The target is a TetR family transcriptional regulator from Streptomyces.

Target sequence: MAEELGLRERKKRQTERRVWRTAVELFLERGFEKVSVQEIAAAADVSKMTVFNYYGSKEDLVLKPMEHHADDAARAVRERGPGESALAAVYRQFVELLEQRDPSVGLSDNSEVLNIRRLIVETPDLLLRAHASRMHGLRQLAEVLAQESDGDRMSAQVAAGQLMAARNALINENHRRLLAGESADAVYPDAVAAARRAFGLVERGLGDYALRPAE

Starting minibinder sequence: MTFEEQKQRIISQIEQALERLANSDDPDSNAKTQKFLKQFLKPVINIKDPDELEAANSLLDMILAAIEAKAQ

In silico complex, binder last:
């Protein structure tokens, strides 16, 4: 009984991954706009309805695996411990993702990840949706900061803007170096040093903004 | 300004940028930007979410700024 339920869930995940991998391969081979959901379904040996049940749209096949990262900074601030400022939380999370070579901070040299990044940048509909997701993340961070500062909306927006600008600059530099052919391991020491410098600049502006009291 | 009025303003800005790039002194250097902007129209026309419309405006502003920086 329980083993049969676990097997069903594993087979569902396997099918979902097969659909995703098939779609990405077709997009990279023919271009995003030239591949239909019907072609993806046929190539993955599933129905068109099955594809839509997993992903909702053609764009979601590319973007859905990364959508939870839009809220990373807001989550780090929300979940921070006593004595930790908002800047410290965002910085700590960012360095942890660098250590993992996580794609969300631009430090994955997996060829599929790099090719998906090129696809997004070169496809206006995908780039628009990725940009909308980033703006949503900025709004979520500003909302969390406003809640922590008695609703001072202006200061929260400025702080969120500074923190996200630092993250975006660091991520873009990591993307640039990896797309140029450098390995993640070669870039990692420089990425950590750059993060320390960039967040150091922001820290001098923010000080102990949104510092939770020690307990 | 209504959602549809804002959308039409963004569409008009894209069309004006395309006309400007087509008439520039070095149109071949702008070919990738022209292709991107032409392809950007359909996603913008299909926007139904106000947050996506704001993102489209923000993205267009960045593209226009990059065009101006290159022209200098």
């Amino acid at each position: 009984m329980a083993e049969e339920l676990g097997l069903r869930e594993r087979k569902k995940r396997q099918t979902e991954r097969r659909v995703w991998r098939t779609a990405v391969e077709l997009f990279l081979e023919r271009g995003f706009e030239k591949v239909s959901v019907q072609e993806i379904a046929a190539a993955a040996d599933v129905s068109k309805m099955t594809v839509f049940n997993y992903y909702g749209s053609k764009e979601d096949l590319v973007l859905k695996p990364m959508e939870h990262h839009a809220d990373d900074a807001a989550r780090a601030v929300r979940e921070r411990g006593p004595g930790e400022s908002a800047l410290a939380a965002v910085y700590r999370q960012f360095v942890e993702l660098l250590e993992q070579r996580d794609p969300s901070v631009g430090l994955s040299d997996n060829s599929e990840v790099l090719n998906i990044r090129r696809l997004i940048v070169e496809t206006p509909d995908l780039l628009l949706r990725a940009h909308a997701s980033r703006m949503h993340g900025l709004r979520q961070l500003a909302e969390v900061l406003a809640q922590e500062s008695d609703g001072d909306r202006m200061s929260a927006q400025v702080a969120a803007g500074q923190l996200m600008a630092a993250r975006n600059a660091l991520i873009n530099e990591n993307h640039r170096r990896l797309l140029a052919g450098e390995s993640a391991d070669a870039v990692y020491p420089d990425a950590v040093a750059a993060a320390r410098r960039a967040f150091g600049l922001v820290e001098r502006g923010l000080g102990d903004y949104a510092l939770r009291p020690a307990e | 300004m209504t959602f549809e009025e804002q959308k039409q303003r963004i569409i008009s800005q894209i069309e004006q940028a395309l006309e400007r790039l087509a008439n520039s002194d070095d149109p071949d250097s702008n070919a990738k930007t022209q292709k991107f902007l032409k392809q950007f129209l359909k996603p913008v026309i299909n926007i139904k979410d106000p947050d996506e419309l704001e993102a489209a405006n923000s993205l267009l502003d960045m593209i226009l700024a990059a065009i101006e920086a290159k022209a200098q």

All structures and binding changes described here are computed predictions, and none has been checked by measurement.

Problem: The binder's Ala56, in helix 3, only grazes the target's Leu128. What does A56I do to the starting design?

Solution: It is predicted to weaken binding greatly, and no reliable bound arrangement emerges. The branched isoleucine may need more room than this position offers.

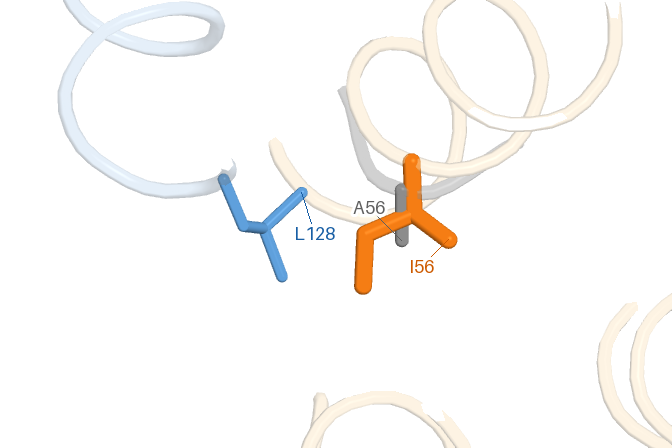
A56I is shown near the target's Leu128, with the old side chain in gray, the new one in orange and target residues in blue. Each close-up shows one of several predicted models, with close polar atoms joined by dashes; the text counts only contacts that most of the models share.

Problem: Pro43, in the binder's helix 2, rests against the target's Asp125. How does P43W compare with the start?

Solution: It is far inferior by the score, and its placement on the target is uncertain. A large indole ring probably cannot fit where the compact proline sits.

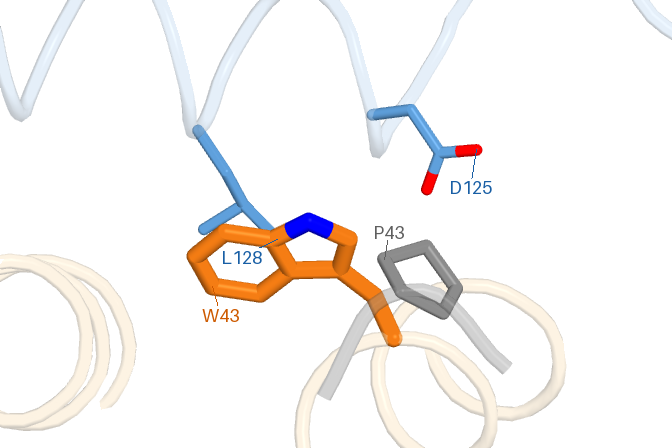
P43W is shown with the target's Asp125 and Leu128.

Problem: The binder's Phe36, in helix 2, lies against the target's Pro124 and Leu127. What follows from F36Y?

Solution: The predicted effect is strongly negative. Tyr36 keeps Pro124 and forms a hydrogen bond to the target's Val121 backbone, but loses Leu127, while the binder's Met62 leaves the target's His131. The new bond apparently does not make up for the lost nonpolar contact.

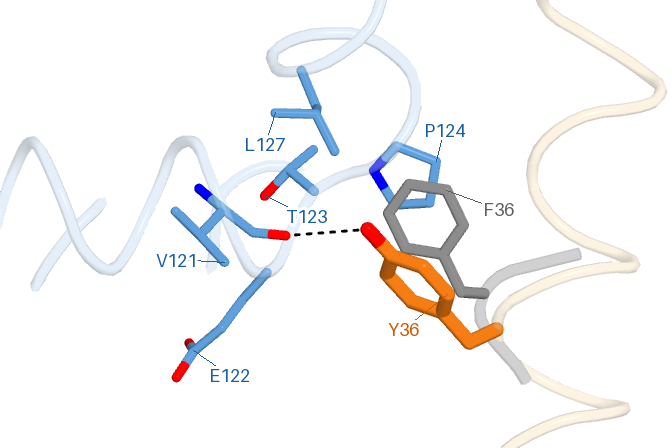
F36Y is shown with target residues Val121 through Pro124 and Leu127.

Problem: A56F puts an aromatic ring on the binder where alanine brushes the target's Leu128. How does this design fare?

Solution: It is far inferior to the start by the score, with no dependable docking. Together with the isoleucine result, this suggests that position 56 has little space.

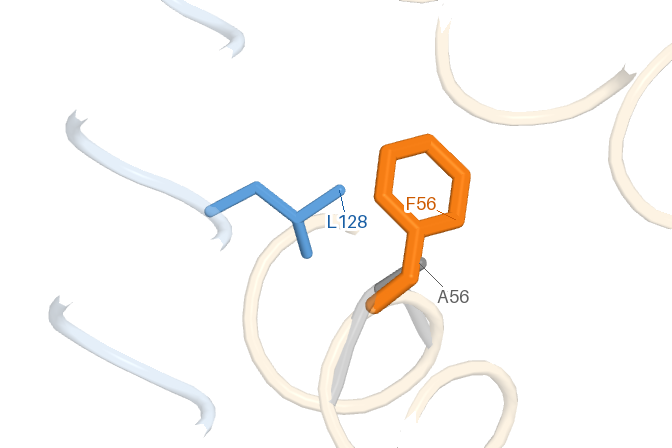
A56F is shown beside the target's Leu128.

Problem: F36M replaces the binder ring touching the target's Pro124 and Leu127, while D51I removes a helix 3 aspartate that forms a salt bridge with the target's Arg139. What is their joint effect?

Solution: The pair is predicted to weaken binding sharply, leaving the complex poorly defined. Losing the flat ring, the charge pairing or both could be responsible.

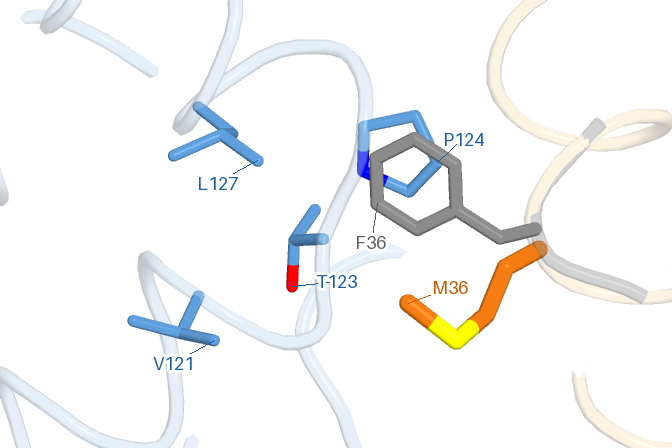
F36M is laid onto the earlier design's pose, with the target's Val121, Thr123, Pro124 and Leu127.

Problem: Ser58, in the binder's helix 3, makes a hydrogen bond to the target's His131 and touches Met135. What happens with S58H?

Solution: The predicted effect is negative. His58 touches both target residues, but the hydrogen bond is gone, as is the contact between the binder's Met62 and His131. The small hydroxyl seems better placed for bonding than the bulkier ring.

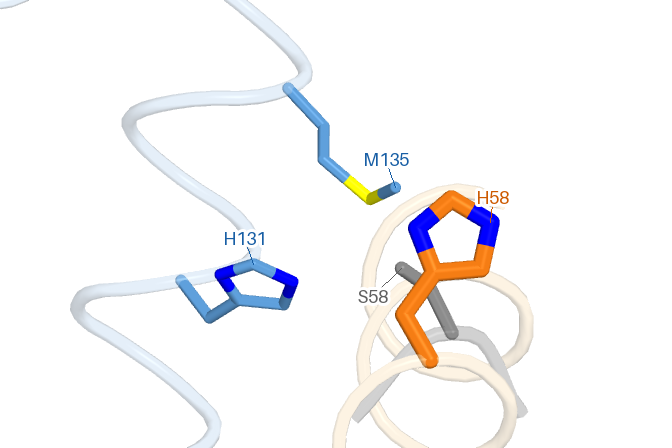
S58H is shown with the target's His131 and Met135.

Problem: The binder's Phe40, in helix 2, contacts the target's Pro124 and Leu128. How does F40P compare with the start?

Solution: It is predicted to weaken binding greatly, and no credible complex results. Proline removes the aromatic surface and lacks the backbone NH that stabilizes a helix, either of which could explain this.

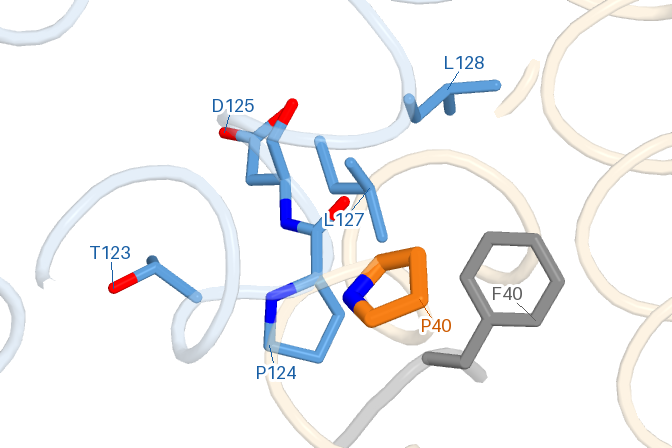
F40P is laid onto the earlier design's pose, with target residues including Pro124 and Leu128.

Problem: In the binder's helix 3, Glu52 skims the target's Leu128, Arg129 and Ala132, and Leu59 sits against Leu127 and Leu128. What do E52D and L59K do together?

Solution: The predicted effect is strongly negative, and the binder's position becomes uncertain. Placing a charged lysine against leucines is a plausible cause, though the shorter acid at 52 may contribute.

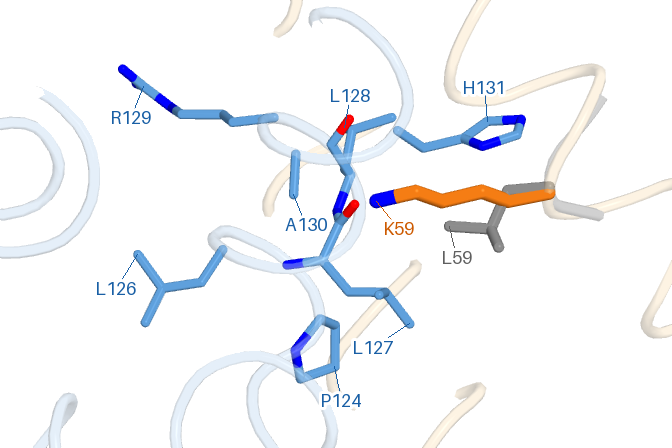
L59K is laid onto the earlier design's pose, with the target's Pro124 and Leu126 through His131.

Problem: F36W changes the binder ring that meets the target's Pro124 and Leu127 to an indole. How does it fare against the start?

Solution: It is predicted to strengthen binding and becomes the best design so far. Trp36 keeps both contacts, adds the target's Glu122 and forms a hydrogen bond to the Val121 backbone, although the binder's Ala55 loses the target's His131. Unlike tyrosine, tryptophan makes this bond while still covering Leu127, which likely explains the difference.

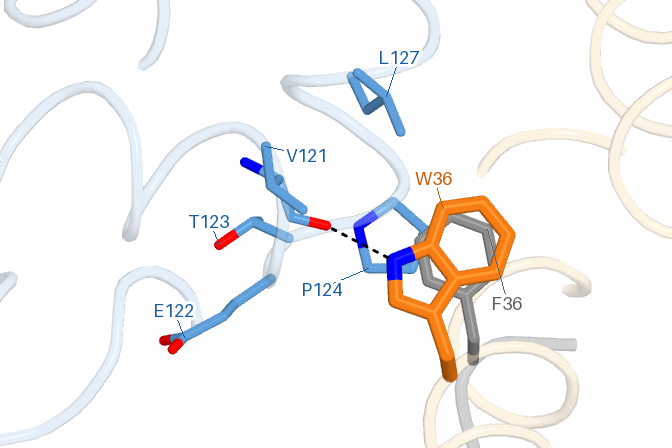
F36W is shown with target residues Val121 through Pro124 and Leu127.

Problem: The binder's Pro43 touches the target's Asp125, and its Met62, in helix 3, touches His131. What comes of adding P43V and M62A to the Trp36 design?

Solution: The result is inferior by the score. Val43 keeps Asp125, but Ala62 has no lasting contact with the target. The target's Leu128 gains the binder's Ala56 and loses its loop residue Ile47. Trimming the methionine may be the cost, but neither substitution is tested alone.

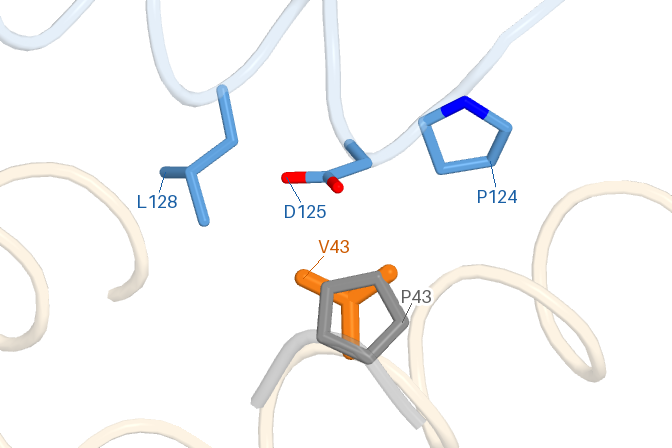
P43V is shown with the target's Pro124, Asp125 and Leu128.

Problem: The binder's Trp36 bonds to the target's Val121 backbone and touches Glu122, Pro124 and Leu127, while its Leu59 meets Leu127 and Leu128. How do W36Y and L59M change the best design so far?

Solution: They are predicted to weaken binding greatly, with no trustworthy bound structure. The earlier result for tyrosine makes W36Y a likely contributor, while the methionine's share is unknown.

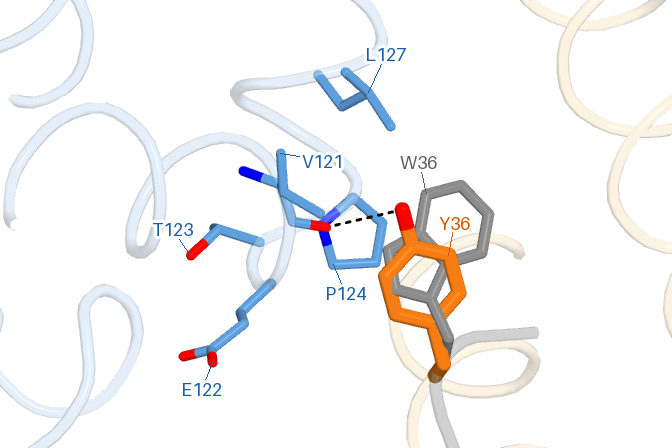
W36Y is shown with target residues Val121 through Pro124 and Leu127.

Problem: In the Trp36 design, Glu54 of the binder's helix 3 touches the target's Met135. What does E54R do?

Solution: The predicted effect is negative. Arg54 lies near the target's Arg139, the glutamate's salt bridge partner in the starting design, so repulsion is plausible. Contacts also shift along the helix: the binder's Asp51, Glu52 and Ala55 gain the target's Met135, Ala132 and His131 respectively, while Ser58 loses Met135 and Met62 loses His131.

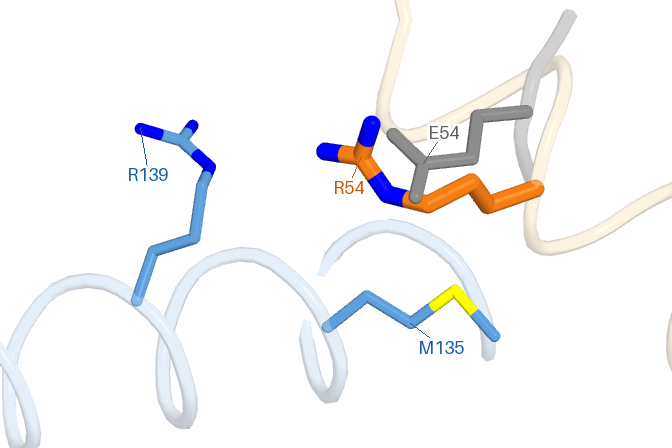
E54R is shown with the target's Met135 and Arg139.

Problem: E54V instead replaces the binder glutamate beside the target's Met135 with a small nonpolar residue. How does it compare with the Trp36 design?

Solution: It is inferior by the score. Val54 still touches Met135, and the other contacts shift just as they do with arginine. Since valine is uncharged, repulsion cannot explain both results. Glutamate itself may help position the helix near Arg139.

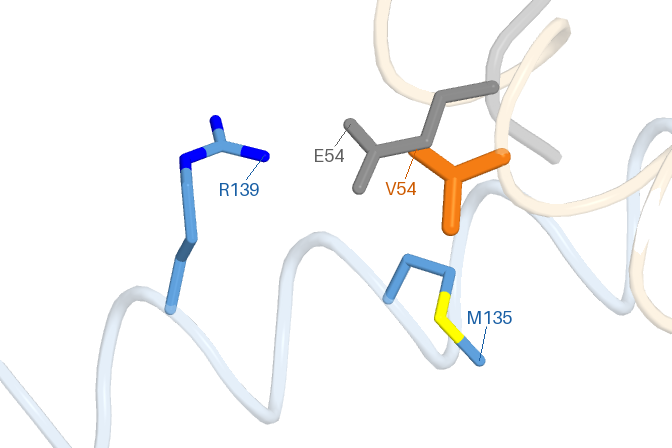
E54V is shown with the target's Met135 and Arg139.

Problem: The binder's Pro43 meets the target's Asp125, and its Glu52 lightly brushes Leu128 and Arg129. What do P43V and E52L do to the Trp36 design?

Solution: The predicted effect is positive, and both are carried into the new best design so far. Val43 keeps Asp125, while Leu52 settles against Leu128 and Arg129. The binder's Ala56 gains Leu128, Ile47 loses it, and Met62 loses the target's His131. Leucine plausibly suits Leu128 and the nonpolar stem of Arg129, though the gain belongs to the pair. Met62's contact is evidently dispensable here, so its loss alone may not explain earlier setbacks.

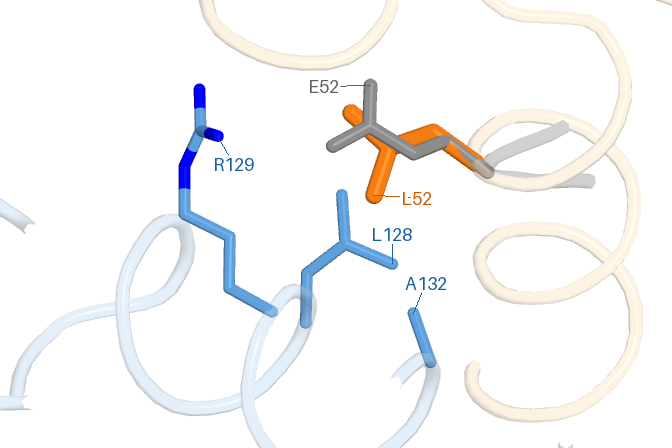
E52L is shown with the target's Leu128, Arg129 and Ala132.

Problem: Gln39, in the binder's helix 2, touches the target's Pro124. What does Q39Y do to the design carrying Trp36, Val43 and Leu52?

Solution: The predicted effect is about neutral, so Gln39 stays. Tyr39 keeps Pro124 and also reaches the target's Thr123. The contacts do not explain why this brings no gain.

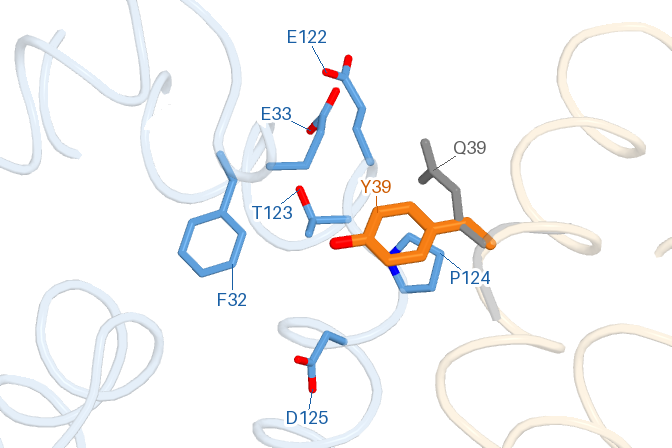
Q39Y is shown with the target's Phe32, Glu33 and Glu122 through Asp125.

Problem: In the best design so far, the binder's Gln39 touches the target's Pro124, and its Leu59 contacts Leu127, Leu128 and His131. What follows from Q39S with L59K?

Solution: The design is far inferior by the score. Ser39 retains Pro124, whereas Lys59 keeps only His131 and approaches the target's positively charged Arg134. Lost leucine contacts and repulsion make lysine the likelier cause, consistent with the other L59K design, though neither isolates it.

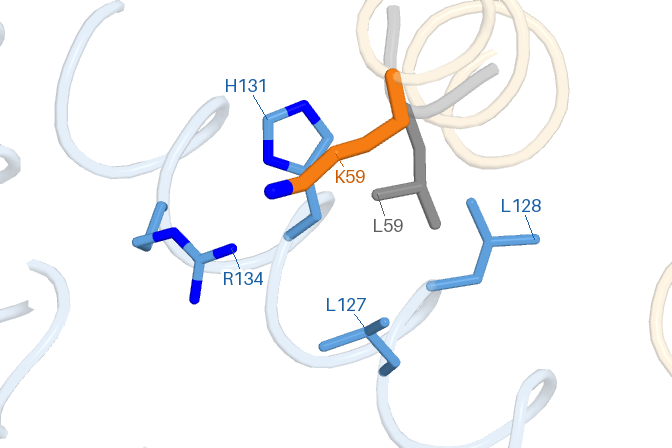
L59K is shown with the target's Leu127, Leu128, His131 and Arg134.

The best design overall carries F36W, P43V and E52L. It is superior to the start by the score, and its interface is predicted with confidence.

Final sequence: MTFEEQKQRIISQIEQALERLANSDDPDSNAKTQKWLKQFLKVVINIKDPDLLEAANSLLDMILAAIEAKAQ

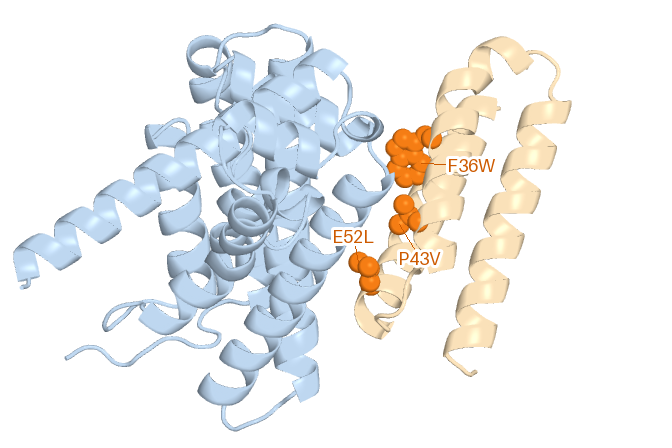
The final complex is shown with the target in pale blue, the binder in pale orange and the side chains that differ from the start as orange spheres.

Against this target, the predictions favor nonpolar coverage of Pro124, Leu127 and Leu128 by the binder's helices 2 and 3. Binder position 36 does best with tryptophan, which combines that coverage with a hydrogen bond to the target's Val121 backbone. Phe40 and Leu59 supply more nonpolar surface, and Leu52 is favored together with a compact Val43. Small residues suit the binder's 56 and 58: alanine beside the target's Leu128, and serine bonding to His131. Glutamate is preferred at 54, near the target's Met135 and Arg139, while 39 accepts glutamine or tyrosine.

The predictions argue against bulky residues at 56, tryptophan at 43, proline at 40, tyrosine at 36, histidine at 58, and arginine or valine at 54. Lysine at 59 also looks unfavorable, although that evidence comes only from paired substitutions.